# Designing a minibinder for a Burkholderia gladioli NTF2 family protein

The target is a nuclear transport factor 2 (NTF2) family protein from Burkholderia gladioli, and the sequence may represent one domain of it.

Target sequence: MDVSDKIQAIVDQAAIVSLSHDYASAVDQFDNARFLSLFSDDAIFVGHNGFRYSGRDKISAIVPGLKELFVSTWHAVHQVNVKISGDHATGETYCTARYISRSESRESEVTTMTIRYRDELVRFAEGWRFRCRRQCQTWMEIGPISVFRK

The site combines a helical stretch of the target with neighboring strands and loops. A 71-residue minibinder faces it, mainly through its second and third helices.

Starting binder: MRRISSEEAYRRLRELERRARFANSDTSIFRLYFRADMLLPRIQFYVRDPRVERFVERILRRLREKFARRQ

Modelled complex:
């Protein structure tokens, strides 16, 4: 493999790793437009709840739903494993997701999910996109939390 | 995780079931599913009543079917 091919492989891997981080950032900012831009038009998202969201129109329900349920979310991305073959890739992302319930007091609840995402990705002229993201292997913990006030 | 009684669990589930009948958007169905799903650990750990657990599972199934029909 010549230097140009090695550079492209490094660039592709970095771009795909960035998609996993951008997913977390877009959700935690409740930025639906940015969130949707990470997916291909025909993408499929499969939630841990068994919902299959086919296409961006269906996927667009996720972030608004989270925003209405929770005052805040926090997706901490851990390992991102990537296997690239031409214009296609598979990915695996480990994530701890925290969902802070709305409360009128300083006391609230946090729901913590341990998530493994299994991904299929495709390279387009504009960059890599999720073609499929499946939420797998979820633990759920629910505990008390003190919500800081400004 | 906050303890929940069998009586409180039934109250929440009947309210969720009522709201599920009238939910007519992908976002509202998503929210109701998430709420029901989060009750399951409390029921399994504190309530420990298979009838209540089956009730949650029935609500979750109904919401999945309703969401799927909106494809």
């Amino acid at each position: 493999m010549d230097v140009s091919d090695k550079i492209q492989a490094i660039v592709d891997q970095a771009a795909i790793v960035s998609l996993s981080h951008d997913y977390a950032s877009a959700v935690d900012q409740f930025d639906n437009a940015r969130f949707l831009s990470l997916f291909s038009d025909d993408a499929i998202f499969v939630g841990h709840n068994g919902f299959r969201y086919s296409g961006r129109d269906k996927i667009s329900a996720i972030v608004p739903g989270l925003k209405e349920l929770f005052v805040s979310t926090w997706h901490a991305v851990h390992q991102v494993n990537v296997k690239i073959s031409g214009d296609h890739a598979t990915g695996e992302t480990y994530c701890t997701a925290r969902y802070i319930s709305r409360s009128e007091s300083r006391e609230s609840e946090v729901t913590t999910m341990t998530i493994r995402y299994r991904d299929e990705l495709v390279r387009f002229a504009e960059g890599w996109r999720f073609r499929c993201r499946r939420q797998c292997q979820t633990w759920m913990e629910i505990g008390p939390i003190s919500v800081f006030r400004k | 995780m906050r303890r929940i009684s069998s009586e409180e669990a039934y109250r929440r589930l009947r309210e969720l079931e009522r709201r599920a009948r009238f939910a007519n958007s992908d976002t509202s169905i998503f929210r109701l599913y998430f709420r029901a799903d989060m009750l399951l650990p409390r029921i399994q750990f504190y309530v420990r009543d298979p009838r209540v657990e089956r009730f949650v599972e029935r609500i979750l199934r109904r919401l999945r079917e309703k969401f799927a029909r909106r494809q």

All structures and binding effects here are computed, not measured. Each step edits the binder and is compared with the parent sequence, the best design so far.

## The flanks of helix 2

Step 1. What does R42L do in helix 2?

Result: The edit is predicted to be tolerated, and the parent sequence stays. A salt bridge with target E109 gives way to a nonpolar contact with target I142, so the two interactions may be of similar value.

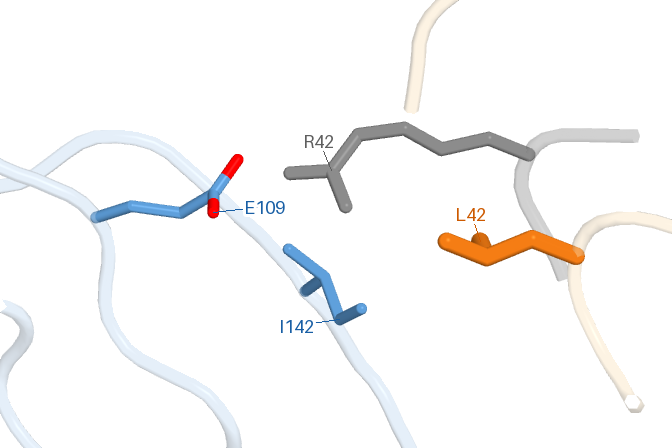
R42L beside target E109 and I142, with the old side chain gray, the new one orange and target residues blue. These views use one predicted model apiece and draw its polar contacts as dashes; a bond that most other predictions lack is treated as absent in the text.

Step 2. How does D26Y fare, earlier in the same helix?

Result: It is inferior by the score and is dropped. Tyrosine still touches target K58 but cannot keep aspartate's salt bridge, which probably matters. Binder T27 also loses target P64, and binder R31 loses some packing.

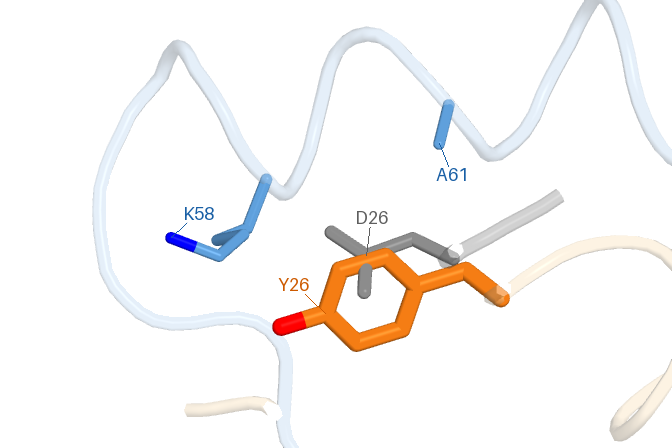
D26Y with target K58 and A61.

## Helix 3 and the middle of helix 2

Step 3. What follows from R64Q in helix 3?

Result: The edit is predicted to be advantageous and enters the parent sequence. Both side chains rest against target F51, while binder D37 gains packing with target H48 and binder F67 with target A61. The shorter, neutral glutamine may let the binder settle more closely.

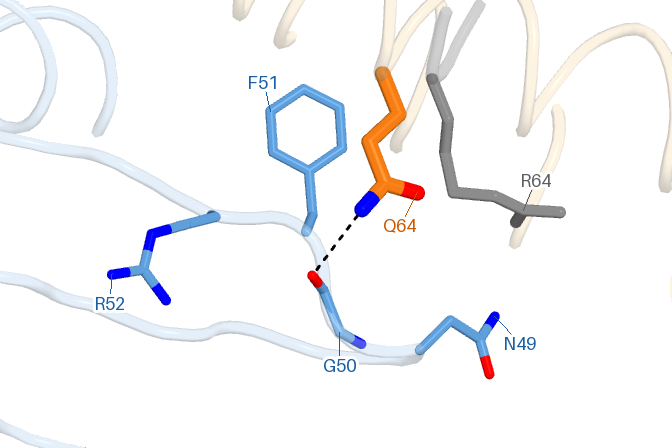
R64Q with target N49, G50, F51 and R52.

Step 4. What is the effect of M38R in helix 2?

Result: The prediction is that it is damaging, so methionine stays. Arginine gains a salt bridge to target E109, a hydrogen bond to target T111 and contact with target I142. However, it gives up methionine's packing against target F70 and T111, and binder M1, D26 and T27 lose contacts. The new polar bonds apparently do not repay these losses.

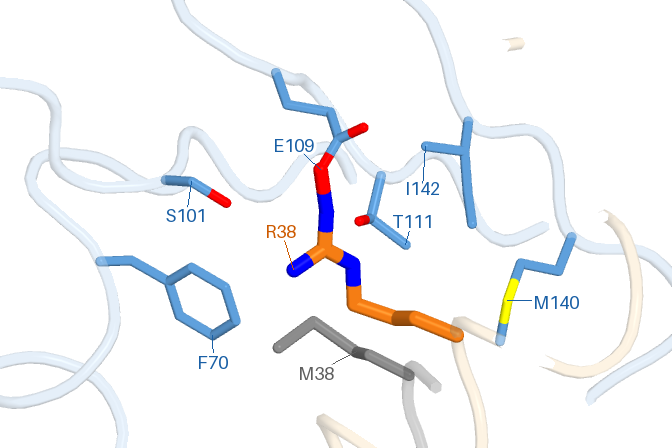
M38R with target F70, E109, T111 and I142.

Step 5. How does R31K in helix 2 compare?

Result: The score is about level, and the edit is not kept. Lysine lies along target G65, E68 and L69 as arginine does, and makes a salt bridge with E68. Either long, positive side chain seems to suit this spot.

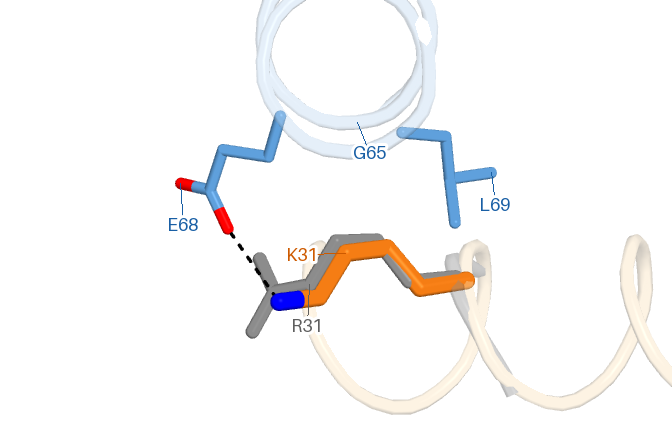
R31K with target G65, E68 and L69.

## The edges of the interface

Step 6. What happens with R70K in the C-terminal loop?

Result: This design is inferior by the score, and arginine remains. R70 makes a backbone hydrogen bond to target K58 despite their like charges, whereas lysine holds no stable contact. Arginine may help position the tail, though the contacts do not show how.

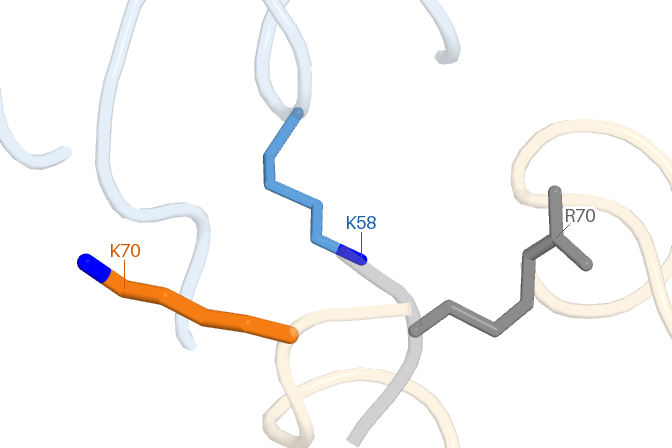
R70K with target K58.

Step 7. What does L60I do in helix 3?

Result: It is superior by the score and joins Q64 in the parent sequence. Leucine only grazes target N49, and isoleucine grazes N49 and F51. Binder Y33 loses a hydrogen bond to the backbone of target H48. These contacts do not explain the gain.

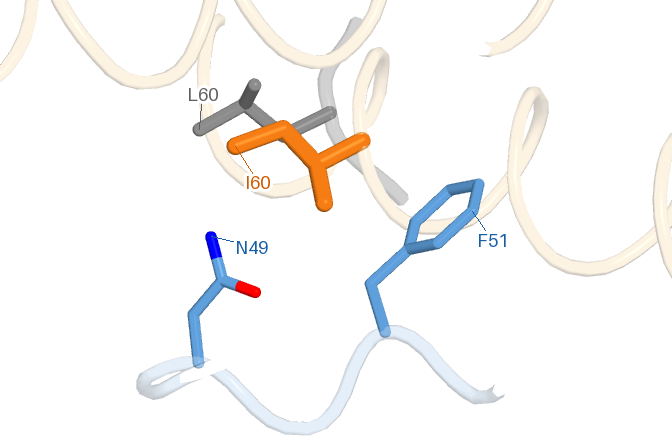
L60I with target N49 and F51.

Step 8. How does D37N fare in helix 2?

Result: The change is predicted to be tolerated but is not carried forward. Aspartate hydrogen-bonds to target H48 and N49. Asparagine keeps the N49 bond and still leans on H48, while binder Y33 regains its bond to the H48 backbone. A negative charge appears unnecessary here.

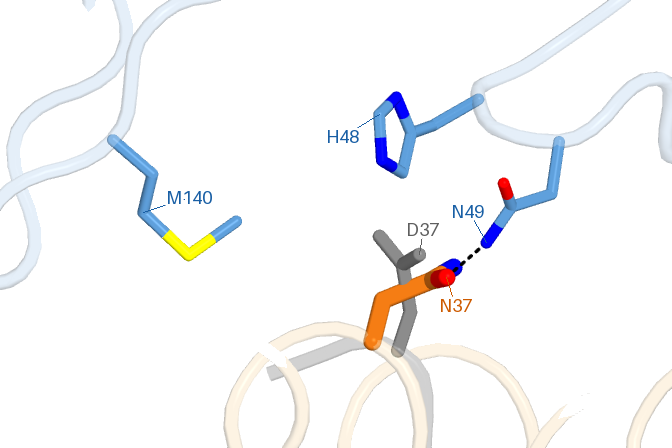
D37N with target H48 and N49.

Step 9. What comes of R2Y in the N-terminal loop?

Result: The score hardly moves, leaving the parent sequence unchanged. Arginine only brushes target E109, while tyrosine spreads over target E109, I142, G143 and P144. Binder M1 loses I142, so the gain may be partly an exchange.

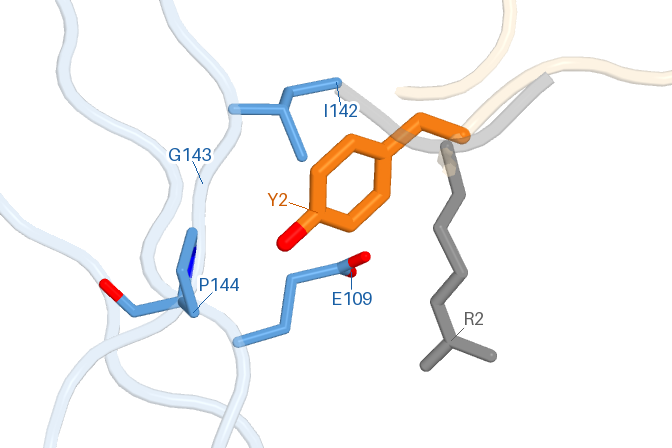
R2Y with target E109, I142, G143 and P144.

## The hydrophobic patch and the strand edge

Step 10. What is the effect of F34H in the middle of helix 2?

Result: It is predicted to be damaging and is set aside. Phenylalanine nestles among target L66, L69, F70, Y99 and M113. The smaller, more polar histidine reaches only L69 and F70, probably leaving this hydrophobic patch underfilled.

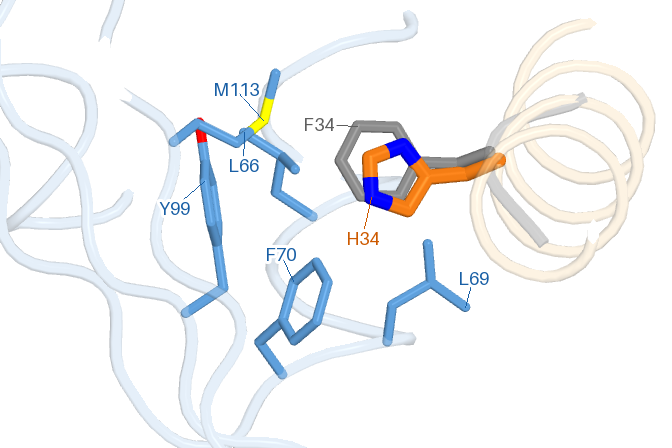
F34H with target L66, L69, F70, Y99 and M113.

Step 11. How does Q64W in helix 3 compare?

Result: It is far inferior by the score, so glutamine stays. In the current parent sequence, Q64 touches target F51 and R52 and hydrogen-bonds to the R52 backbone. Tryptophan retains only F51, and binder R31 and R35 lose contacts with the target's helical stretch. Its bulk may shift the binder, besides costing the hydrogen bond.

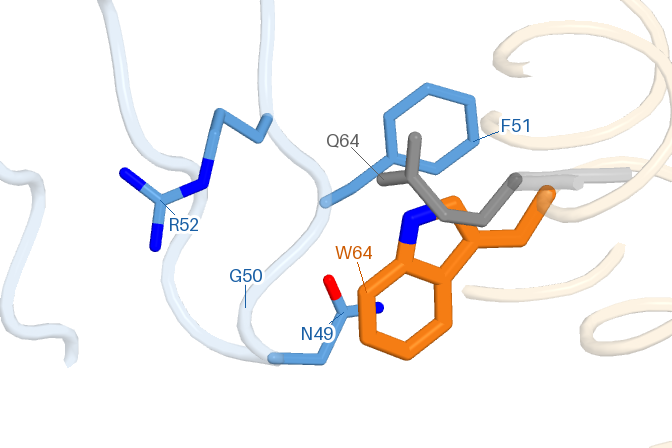
Q64W with target N49, G50, F51 and R52.

Step 12. What does F34L do in helix 2?

Result: The edit is predicted to be severely damaging and is discarded. Leucine keeps target L66 and L69 but misses F70, Y99 and M113, and binder F30 loses target L66. Hydrophobicity alone seems insufficient without the reach and flat shape of the ring.

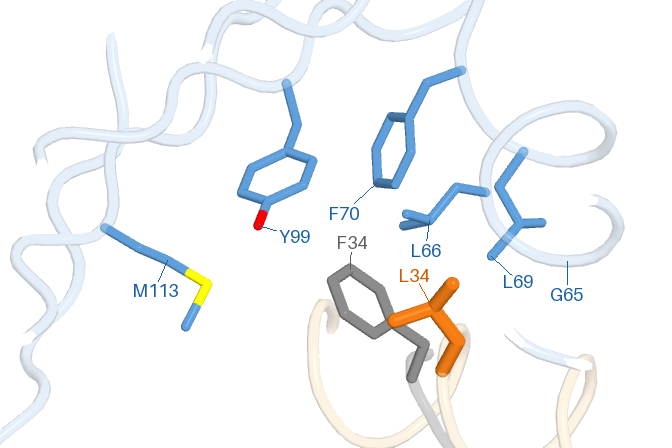
F34L with target L66, L69, F70, Y99 and M113.

Step 13. What about F34N at the same position?

Result: By the score, this design is also far inferior and is not kept. Of phenylalanine's partners, the small, polar asparagine retains only target L69. Histidine does less harm than leucine or asparagine, suggesting that even an imperfect aromatic ring has value here.

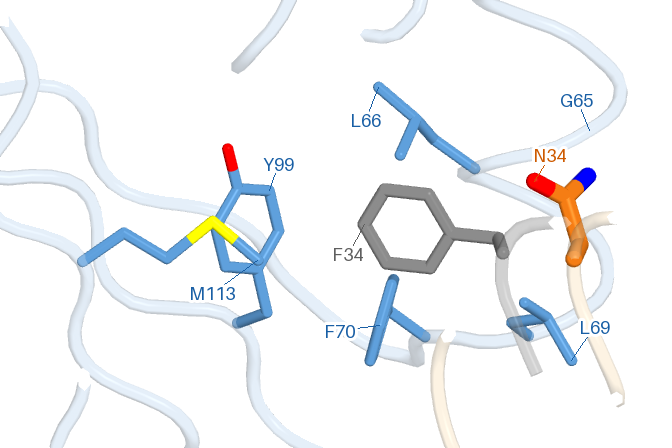
F34N with target L66, L69, F70, Y99 and M113.

## Along the target's helical stretch

Step 14. How does F30L fare, one helical turn earlier?

Result: The edit is predicted to be damaging, and phenylalanine remains. F30 contacts target Y53, I62, G65 and L66. Leucine keeps the first two but trades G65 and L66 for F51 and A61. Binder T27 and R31 also lose packing, so the larger ring may help seat helix 2.

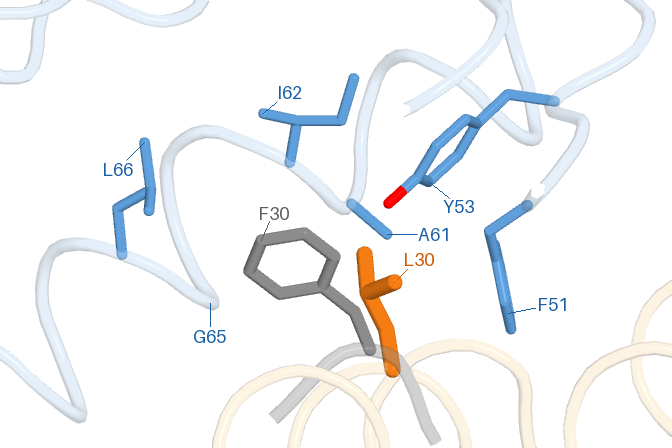
F30L with target F51, Y53, A61, I62, G65 and L66.

Step 15. What follows from R31F next door?

Result: It is inferior by the score and is dropped. Phenylalanine touches target E68 and L69 but loses G65, and binder Q64 moves its hydrogen bond from the backbone of target R52 to that of N49. Since lysine is tolerated, flexibility and positive charge near E68 probably both help.

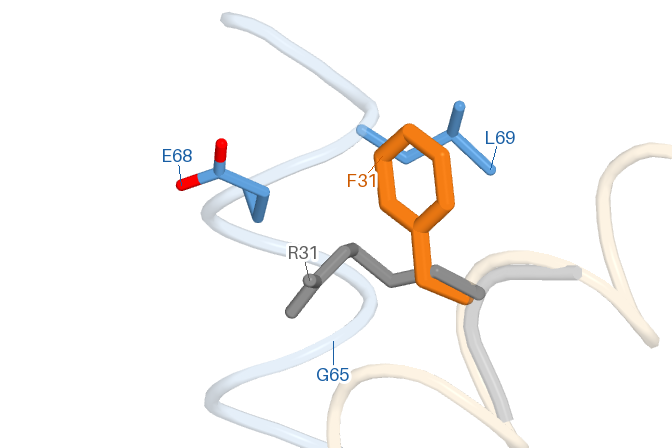
R31F with target G65, E68 and L69.

## The target's strands

Step 16. What happens with Q64R, which restores the starting residue in helix 3?

Result: The reversal, now alongside I60, is predicted to be strongly damaging and is not kept. Arginine still touches target F51 but loses R52, bonding to the N49 backbone instead. Binder R35 loses target L69, and binder F67 loses target A61. Like tryptophan, arginine may be too large to fit as glutamine does.

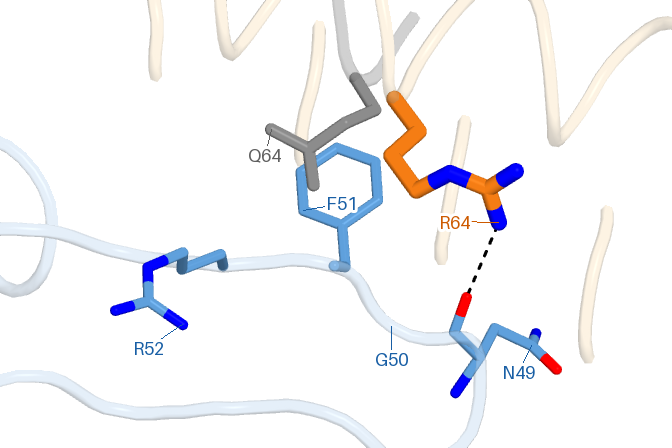
Q64R with target N49, G50, F51 and R52.

Step 17. What does R2L do in the N-terminal loop?

Result: It is predicted to be tolerated, and the parent sequence stands. Leucine exchanges a faint contact with target E109 for packing against target I142 and G143, while binder M1 again loses I142. As with tyrosine, one residue seems to take over from its neighbor.

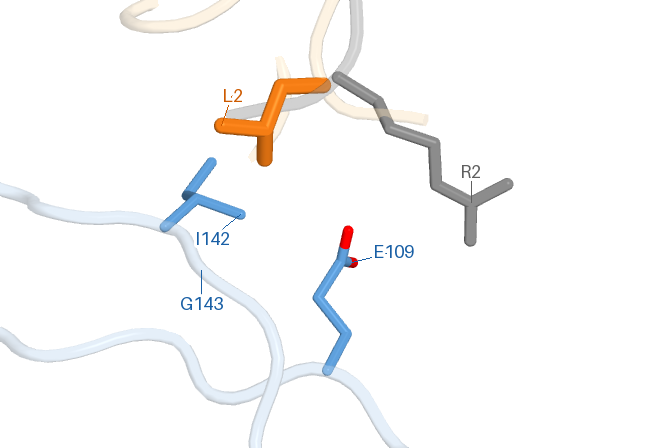
R2L with target E109, I142 and G143.

## What this target wants from a binder

The best design carries L60I+R64Q. It is far superior to the start by the score, and its interface is predicted with confidence.

Final binder: MRRISSEEAYRRLRELERRARFANSDTSIFRLYFRADMLLPRIQFYVRDPRVERFVERIIRRLQEKFARRQ

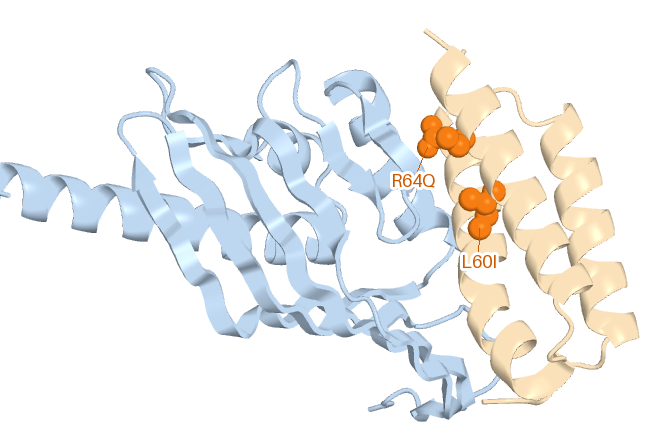
The whole final complex, with the target pale blue, the binder pale orange and side chains that differ from the start as orange spheres.

The predictions favor a hydrophobic center on binder helix 2: phenylalanine at 34 for the patch of target L66, L69, F70, Y99 and M113, phenylalanine at 30 against target Y53, I62, G65 and L66, and methionine at 38 beside target F70. Around it, they favor aspartate at 26 opposite target K58, arginine or lysine at 31 near target E68, and aspartate or asparagine at 37 by target H48 and N49.

On helix 3, they favor glutamine at 64, which can bond to the backbone of target R52. Isoleucine at 60 and arginine at 70 are also preferred, for less clear reasons. Binder positions 2 and 42 accept the alternatives tried, without predicted benefit.

The changes to avoid, by these predictions, are smaller or more polar residues at 34, leucine at 30, arginine at 38, aromatic rings at 26 or 31, bulky side chains at 64 and lysine at 70.